A minibinder for a DUF2255 family protein

The target is a DUF2255 family protein from Lactobacillaceae.

Target sequence: MKIKVDERKKVMSNWINEELNEFDKAPTLQNKPLNDDGATFEEENPVWEVVANDKLYIRGAKGTQDTKWYIAGVKNGGQVGLNGKNYNVKYVPVKDKSEIDAVTAAFNKKYEGQYPIDLMVSDKVALATVELVKQ

Starting binder: MIKELKEINKKEIDLFEKYGEGGKKEMQDLVGQAVKILFIAAESGKYSKADKERLLESIDNLLFVVRGQGQPKEKMEKLKRVKELLEEVEKNN

In silico complex, binder last:
């Protein structure tokens, strides 16, 4: 039986503070998960992002089973874009409840009063929390 | 459910044609109403796999419109795509 909490500590993130500050200020990033061919993107669309505890997160608005970029990204990795720069990332599902709750708090703070904040912090969408790990 | 979604979509298109981005607050309200119904419909078990996918695609298109990204032409294309998707779901049911 694997110790699930330690699984993500083995995946190194190379985000620097300047990059995290840019993501924290930006309302969206360009989300580009790879298809199985490893060469084309399943989609290239803006998504909301938050920074919490020096890590970058996004959420699948349709949950883990119906969000195509979540399925493709978790399987194949991809890229995220911001301010004319692209970063290779892995999409690492967040399973720890306290980490999910911190991400929820970050969404509430960043997007307070903006539609669709209630959807993005709902139980179903919170379970589709992904850490974007810079490669 | 589909009839109400079509009425909201018509209001979204009419609003965007008249005010473009100037109607953002009203557009967010309309999209919010539609997305709630779309999730209920998609999770209802009443639709085929193909029609469920059309309802889920409609959510993606509507969320694109309100996130503030993209050109007005792209946003109108998304609203019209929702019209096409809803018409197909209605035709099949």
């Amino acid at each position: 039986m694997k110790i699930k909490v330690d699984e993500r500590k083995k995946v190194m993130s190379n985000w620097i503070n300047e990059e995290l500050n840019e993501f924290d200020k930006a309302p969206t990033l360009q989300n580009k998960p790879l298809n199985d061919d490893g060469a084309t993107f399943e989609e290239e669309n803006p998504v909301w992002e938050v920074v919490a505890n020096d890590k970058l997160y996004i959420r699948g608005a349709k949950g883990t089973q119906d969000t195509k970029w979540y399925i493709a990204g978790v399987k194949n990795g991809g890229q995220v874009g911001l301010n004319g720069k692209n970063y290779n990332v892995k999409y690492v599902p967040v399973k720890d409840k306290s980490e999910i709750d911190a991400v929820t708090a970050a969404f509430n703070k960043k997007y307070e009063g903006q539609y669709p904040i209630d959807l993005m912090v709902s139980d179903k969408v919170a379970l589709a929390t992904v850490e974007l790990v810079k490669q | 459910m589909i009839k109400e979604l079509k009425e909201i979509n018509k209001k979204e298109i009419d609003l965007f044609e008249k005010y473009g981005e100037g109607g953002k607050k009203e557009m967010q309200d309309l999209v919010g109403q539609a997305v709630k119904i779309l999730f209920i419909a998609a999770e209802s078990g009443k639709y085929s796999k193909a029609d469920k996918e059309r309802l889920l695609e409609s959510i993606d298109n509507l969320l694109f419109v309100v996130r503030g990204q993209g050109q007005p032409k792209e946003k109108m294309e998304k609203l019209k795509r929702v019209k096409e998707l809803l018409e197909e779901v209605e035709k099949n049911n």

All structures here, and all gains and losses in binding, are computational estimates rather than measurements.

The first mutant pairs two binder replacements, R67F and Q69I. R67, on helix 3, hydrogen bonds to the backbone of target P46, while Q69, in the following loop, rests against target T28 and hydrogen bonds to it. Computed binding goes down, and the starting design remains the current lead. The mutant cannot be placed reliably on the target. Neither new side chain can form those hydrogen bonds, which may explain the loss.

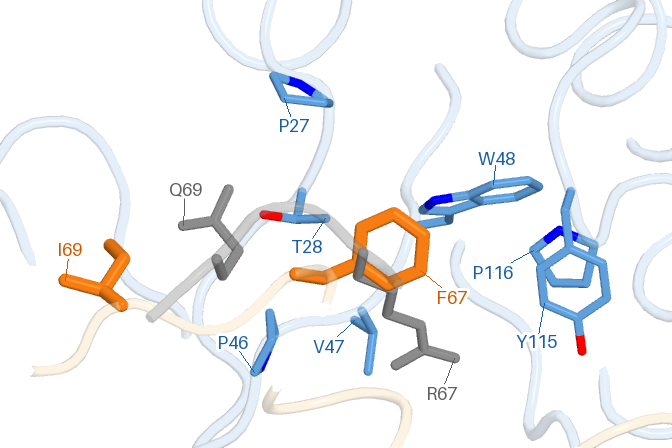
R67F and Q69I near target T28, P46 and W48, with old side chains in gray, new ones in orange and target residues in blue. In every panel, a dashed line is a polar contact in that particular model; a bond that most other predictions lack is treated as absent in the text.

D60E lengthens an acidic side chain on helix 3 that lies against target K62 and forms a salt bridge with it. By the model, this mutant is far less likely to bind. Its position on the target is uncertain. Since the charge is unchanged, the extra methylene may be a poor fit beside the lysine.

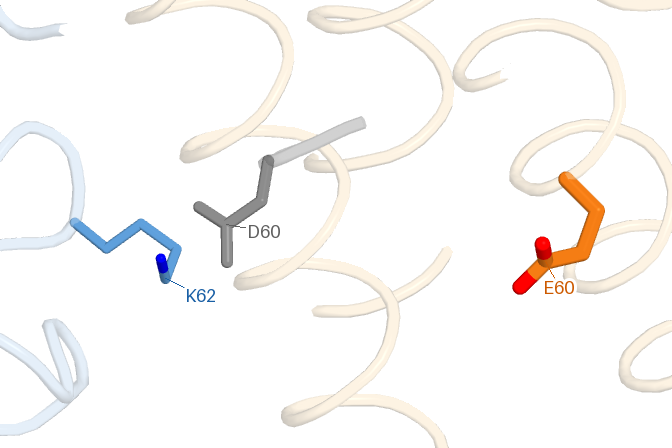
D60E beside target K62, with the mutant laid onto the earlier design's pose.

Also on helix 3, V66M replaces a valine that sits against target Y115. The modelled interaction gets weaker, with no dependable bound structure. A long, flexible methionine may suit this spot less well than compact valine.

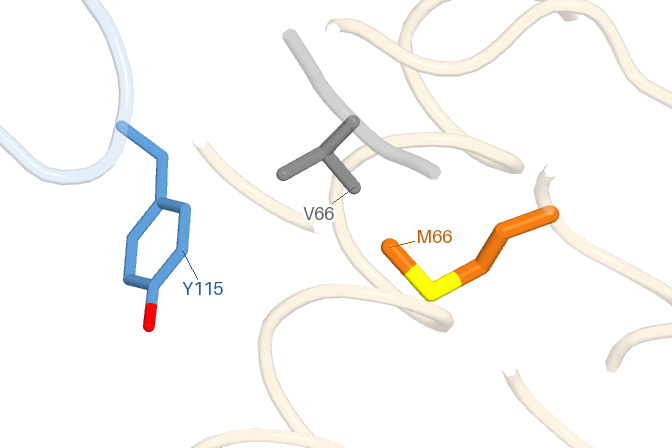
V66M and target Y115, shown in the earlier design's pose.

K52I and E53N change neighbors on helix 3 that form salt bridges with target D66 and K68, respectively. The double mutant underperforms in silico. Its binding geometry is unresolved, but losing the complementary charges is a plausible cause. The two effects cannot be separated.

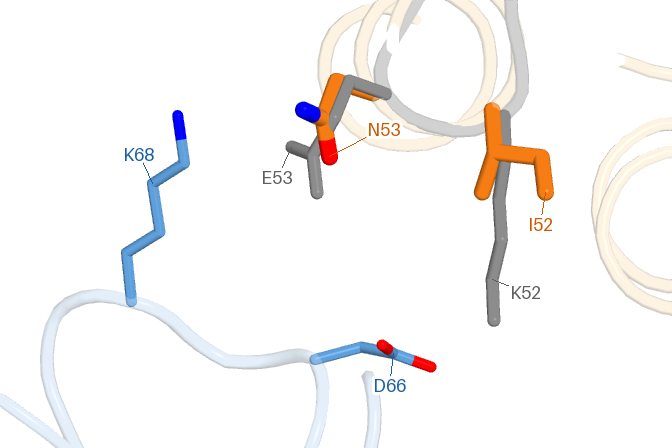
K52I and E53N with target D66 and K68.

K52R alone offers target D66 a different positive partner in place of lysine. This mutant is expected to be a stronger binder and becomes the current lead. The salt bridge persists, and arginine's longer reach and broad guanidinium group may engage the carboxylate more easily.

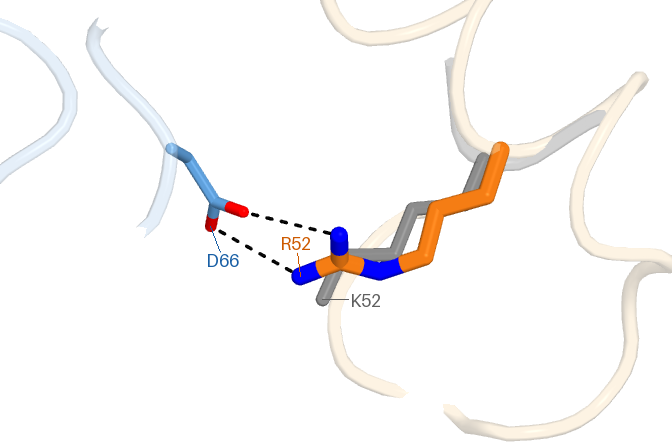
K52R next to target D66.

On helix 2, V31M replaces another valine in contact with target Y115. Computed binding goes up sharply, and M31 joins R52 in the current lead. Methionine still meets Y115, perhaps fitting the ring better from this position than the shorter valine. The gain comes even though binder L63 loses its packing against target P116 and binder Q69 its hydrogen bond to target T28.

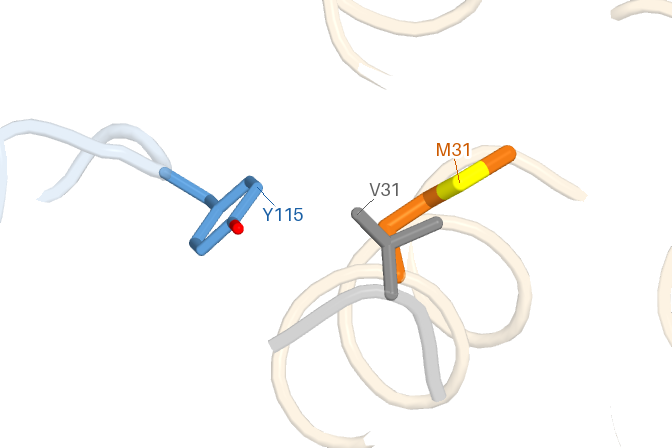
V31M next to target Y115.

M31I and V66W together alter the methionine and valine that lean on target Y115. The modelled interaction gets much weaker, and no trustworthy pose emerges. Isoleucine may lack methionine's reach and tryptophan may crowd the tyrosine, but neither is tested alone.

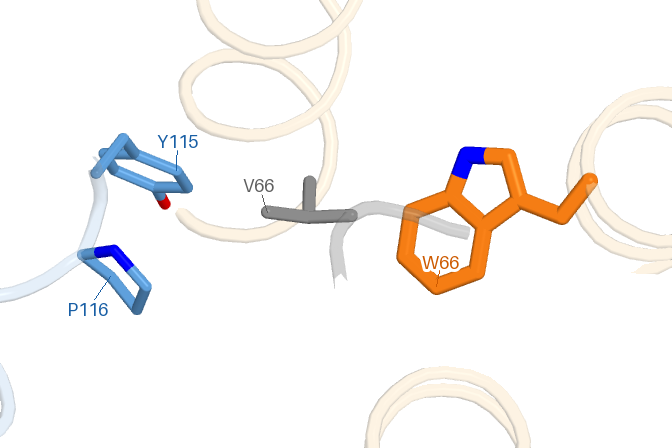
V66W near target Y115 and P116, overlaid on the earlier design's pose.

I59S puts a small polar residue on helix 3, where isoleucine presses against target K62. The mutant is expected to be a much weaker binder. Serine only grazes K62, which suggests that the hydrocarbon stem of this lysine needs a sizeable nonpolar neighbor.

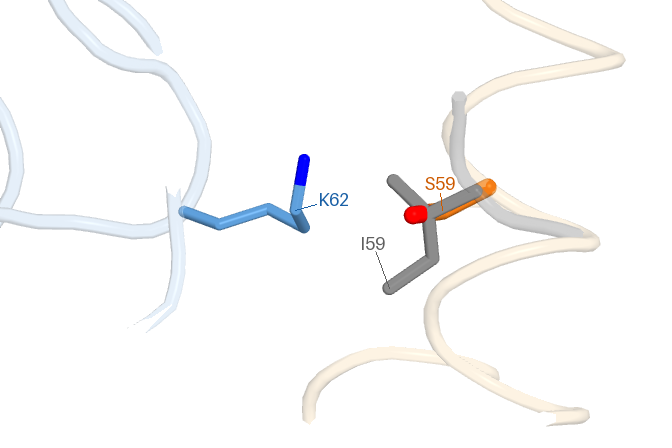
I59S beside target K62.

The next mutant combines G68A and E74K. G68 is a loop residue that brushes target P46, and E74, on helix 4, has no consistent contact with the target. The pair outperforms the current lead in silico, and both replacements are carried forward. The contacts do not explain why: A68 still only brushes P46, and K74 finds no regular partner. A stiffer loop or the shift in charge could contribute.

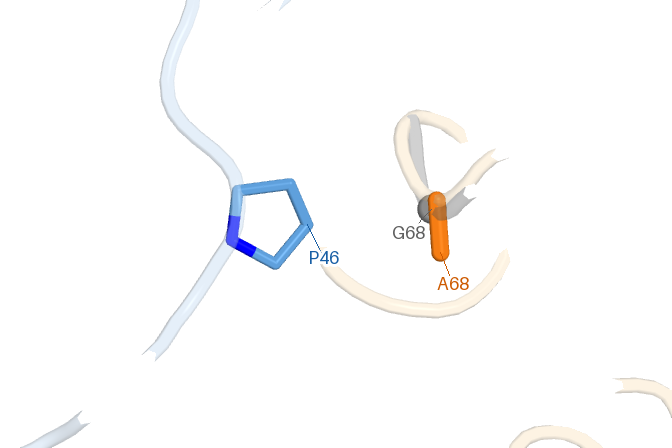
G68A near target P46.

F39Y adds a hydroxyl to a helix 2 ring that nestles against target K62 and L119. By the model, binding becomes less likely. Tyrosine keeps that packing and adds a hydrogen bond to the backbone of target A61, so the contacts offer no obvious cause. Possibly the new bond does not repay the cost of taking the hydroxyl out of water.

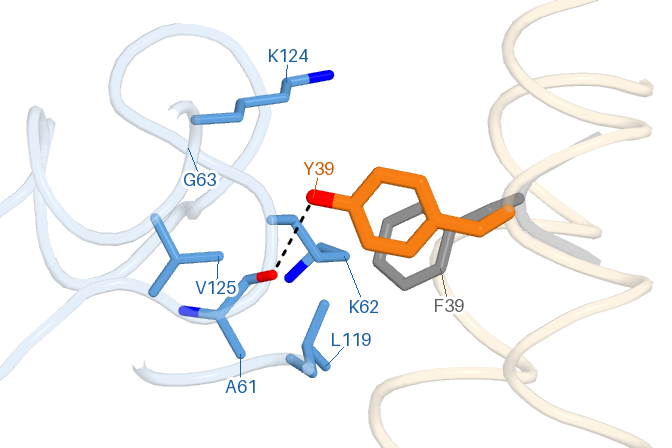
F39Y among target A61, K62, L119 and K124.

F39V trades the same ring, with its contacts to target K62 and L119, for a small branched side chain. Computed binding goes down. Valine just skims L119, although binder L63 regains its packing against target P116. Nonpolar character alone seems insufficient here without phenylalanine's size.

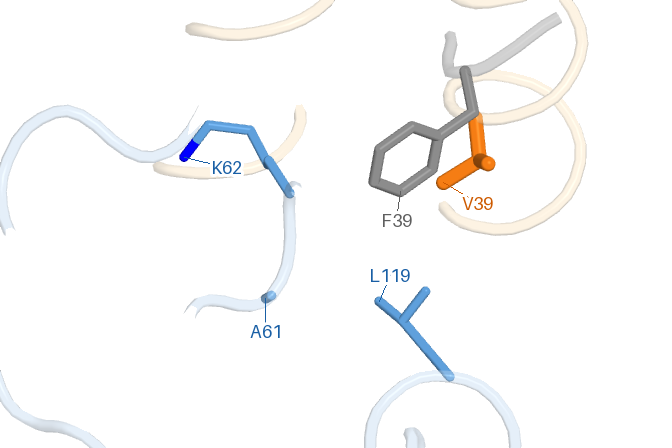
F39V with target A61, K62 and L119.

F39E puts an acid in place of that ring beside target K62 and L119, while R52K returns the partner of target D66 to lysine. This mutant heavily underperforms in silico. E39 makes only glancing contact with target A61 and L119, as does K52 with D66. Elsewhere, binder V35 settles against target Y115, and binder L63 against target P116. These additions apparently cannot offset losing both the aromatic packing and the salt bridge.

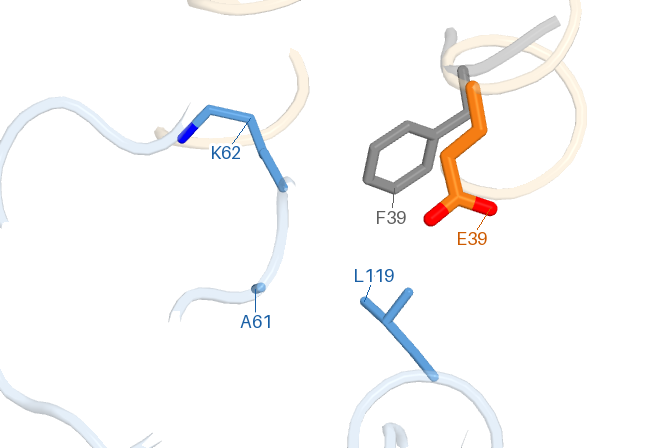
F39E with target A61, K62 and L119.

V66L enlarges the helix 3 valine against target Y115 by a single carbon. The modelled interaction gets far weaker, and the binder's placement is uncertain. Together with V66M, this suggests a site that is selective about shape even among nonpolar residues.

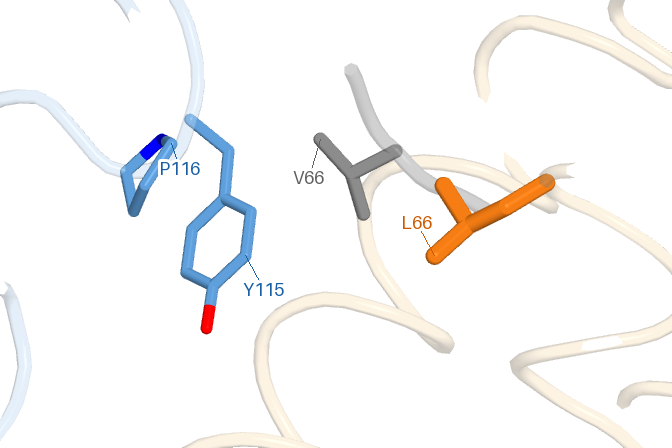
V66L near target Y115 and P116, superimposed on the earlier design's pose.

L63V shortens a helix 3 leucine that, in the current lead, only lightly touches target A61 and P116. Computed binding drops steeply. Valine has no lasting target contact, while binder V35 gains packing against target Y115. So small a contact change hardly explains the size of the loss. Leucine may also support the binder's own structure, since it favors helices more than valine does.

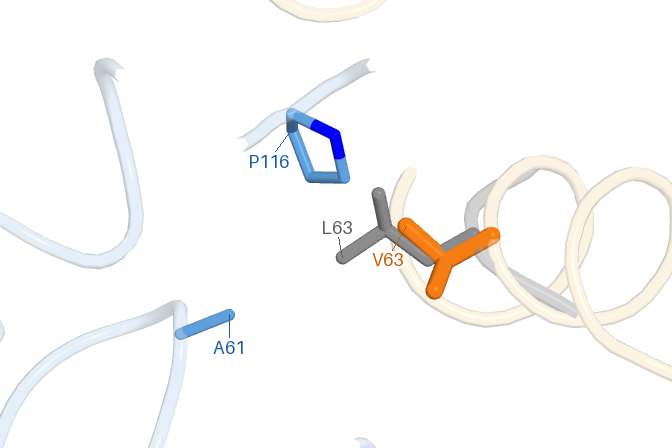
L63V near target A61 and P116.

L56R brings a positive charge to helix 3, where leucine lies across target K62 and D66. The mutant is expected to be a weaker binder. Arginine keeps that packing and forms a salt bridge with D66, but the bridges from binder R52 to target D66 and binder E53 to target K68 disappear. The new arginine seems to compete for a partner that is already taken.

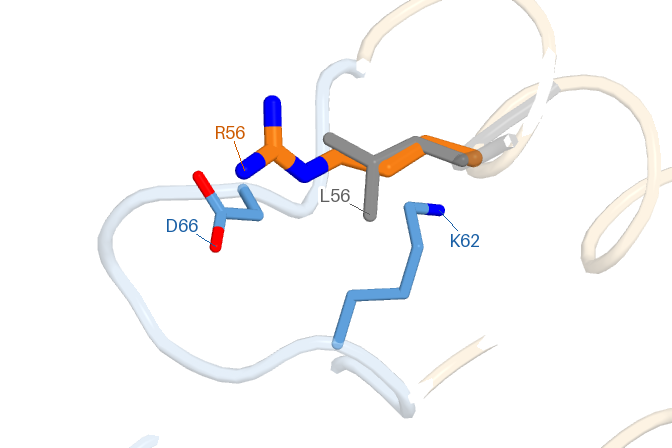
L56R with target K62 and D66.

V35F and R67K come together. V35, on helix 2, is at the edge of contact with target Y115, and R67 rests against target W48 in the current lead. The model makes this mutant much less likely to bind and gives it no reliable pose. Crowding near Y115, loss of arginine's flat guanidinium group beside W48, or both could be responsible.

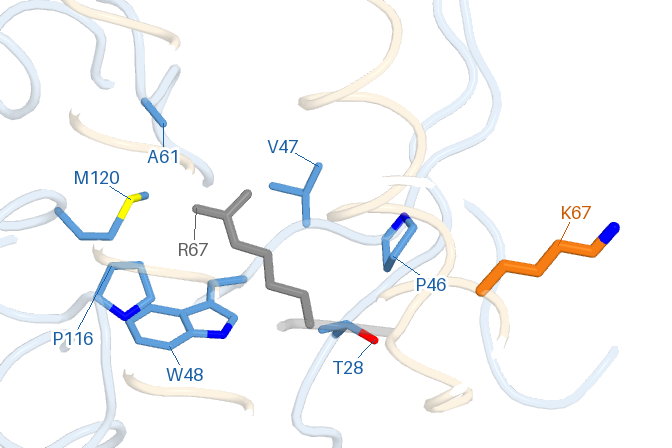
R67K near target P46, V47 and W48, laid onto the earlier design's pose.

L56P swaps the leucine against target K62 and D66 for proline. Computed binding falls a long way. Proline retains packing only with K62, and the salt bridges made by binder R52 and E53 are lost. Lacking a backbone amide hydrogen, it probably distorts this stretch of helix 3.

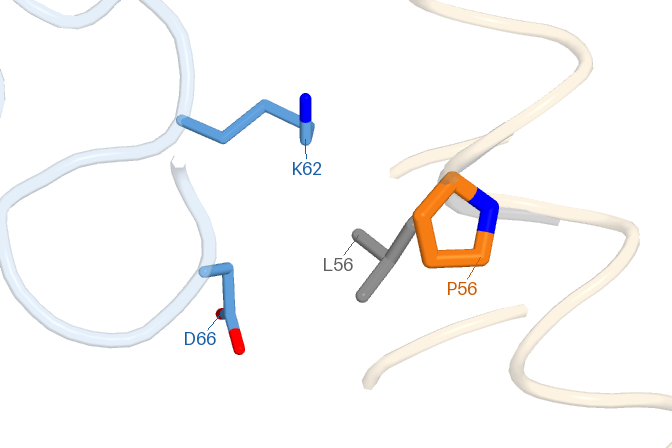
L56P with target K62 and D66.

M31I and L56V place beta-branched residues where methionine meets target Y115 and leucine meets target K62 and D66. In silico, the mutant underperforms by a wide margin. I31 scarcely reaches Y115, whereas V56 keeps leucine's partners. Binder D60 gains packing against K62, but binder E53 loses its bridge to target K68. Poorer coverage of Y115 would fit the earlier preference for methionine over valine, though L56V may share the blame.

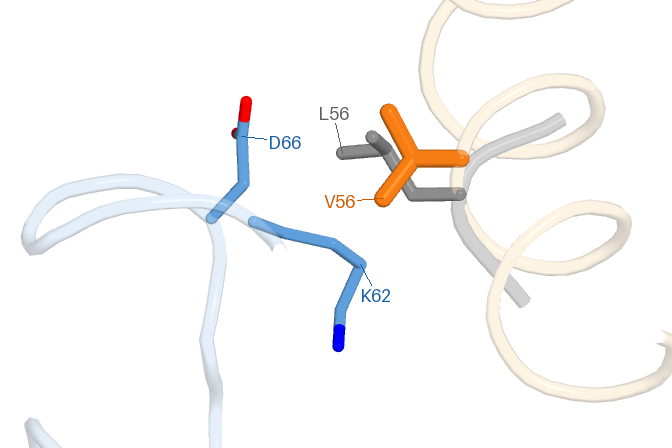
L56V with target K62 and D66.

V66F introduces an aromatic ring where valine contacts target Y115. The modelled interaction gets much weaker. The binder adopts a different pose, in which F66 has no consistent target partner. As with the other enlargements of V66, the likely problem is a lack of room.

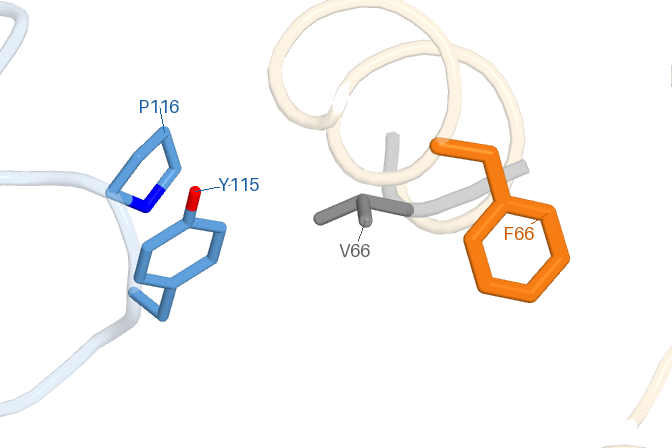
V66F near target Y115 and P116.

The best design of the series carries V31M, K52R, G68A and E74K. It is expected to be a far stronger binder than the start, and its interface is predicted with confidence.

Final binder: MIKELKEINKKEIDLFEKYGEGGKKEMQDLMGQAVKILFIAAESGKYSKADRERLLESIDNLLFVVRAQGQPKKKMEKLKRVKELLEEVEKNN

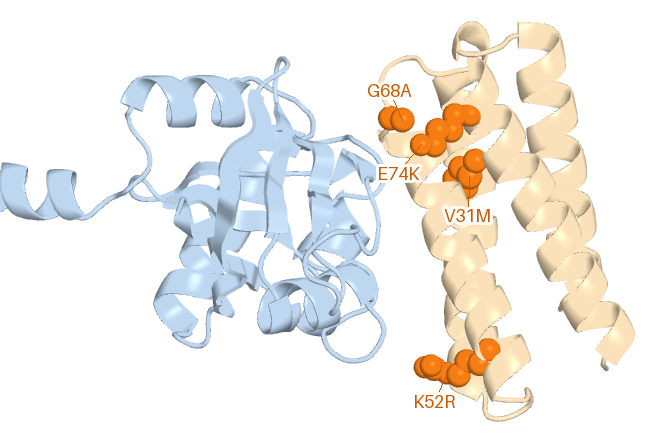
The whole final complex, with the target in pale blue, the binder in pale orange and side chains that differ from the start as orange spheres.

The predictions favor a binder whose helices 2 and 3 fit closely around target Y115 and K62. At Y115, where binder Q28 also makes contact, they favor a long, flexible methionine at binder position 31 and a compact valine at 66. The same valine-to-methionine replacement has opposite computed effects at these positions, despite their shared partner. Around K62, they favor nonpolar cover from binder F39, L56 and I59, with a short aspartate at 60 for the salt bridge. Phenylalanine at 39 also reaches target L119, and leucine is preferred at 63 despite its light contact.

The favored charge pairs are binder R52 with target D66 and binder E53 with target K68. Binder E43 also bridges to target K124, and binder F64 lies against target P46, though neither position is varied. Binder R67 and Q69, against target W48 and P27, look worth keeping, as do A68 and K74, but the evidence for them comes only from paired replacements.

The predictions argue against enlarging V66, shrinking F39, I59 or L63, adding polarity at 39, lengthening D60 or putting proline at 56. They also caution against valuing a new hydrogen bond or salt bridge for its own sake: F39Y and L56R each make one, and computed binding goes down for both.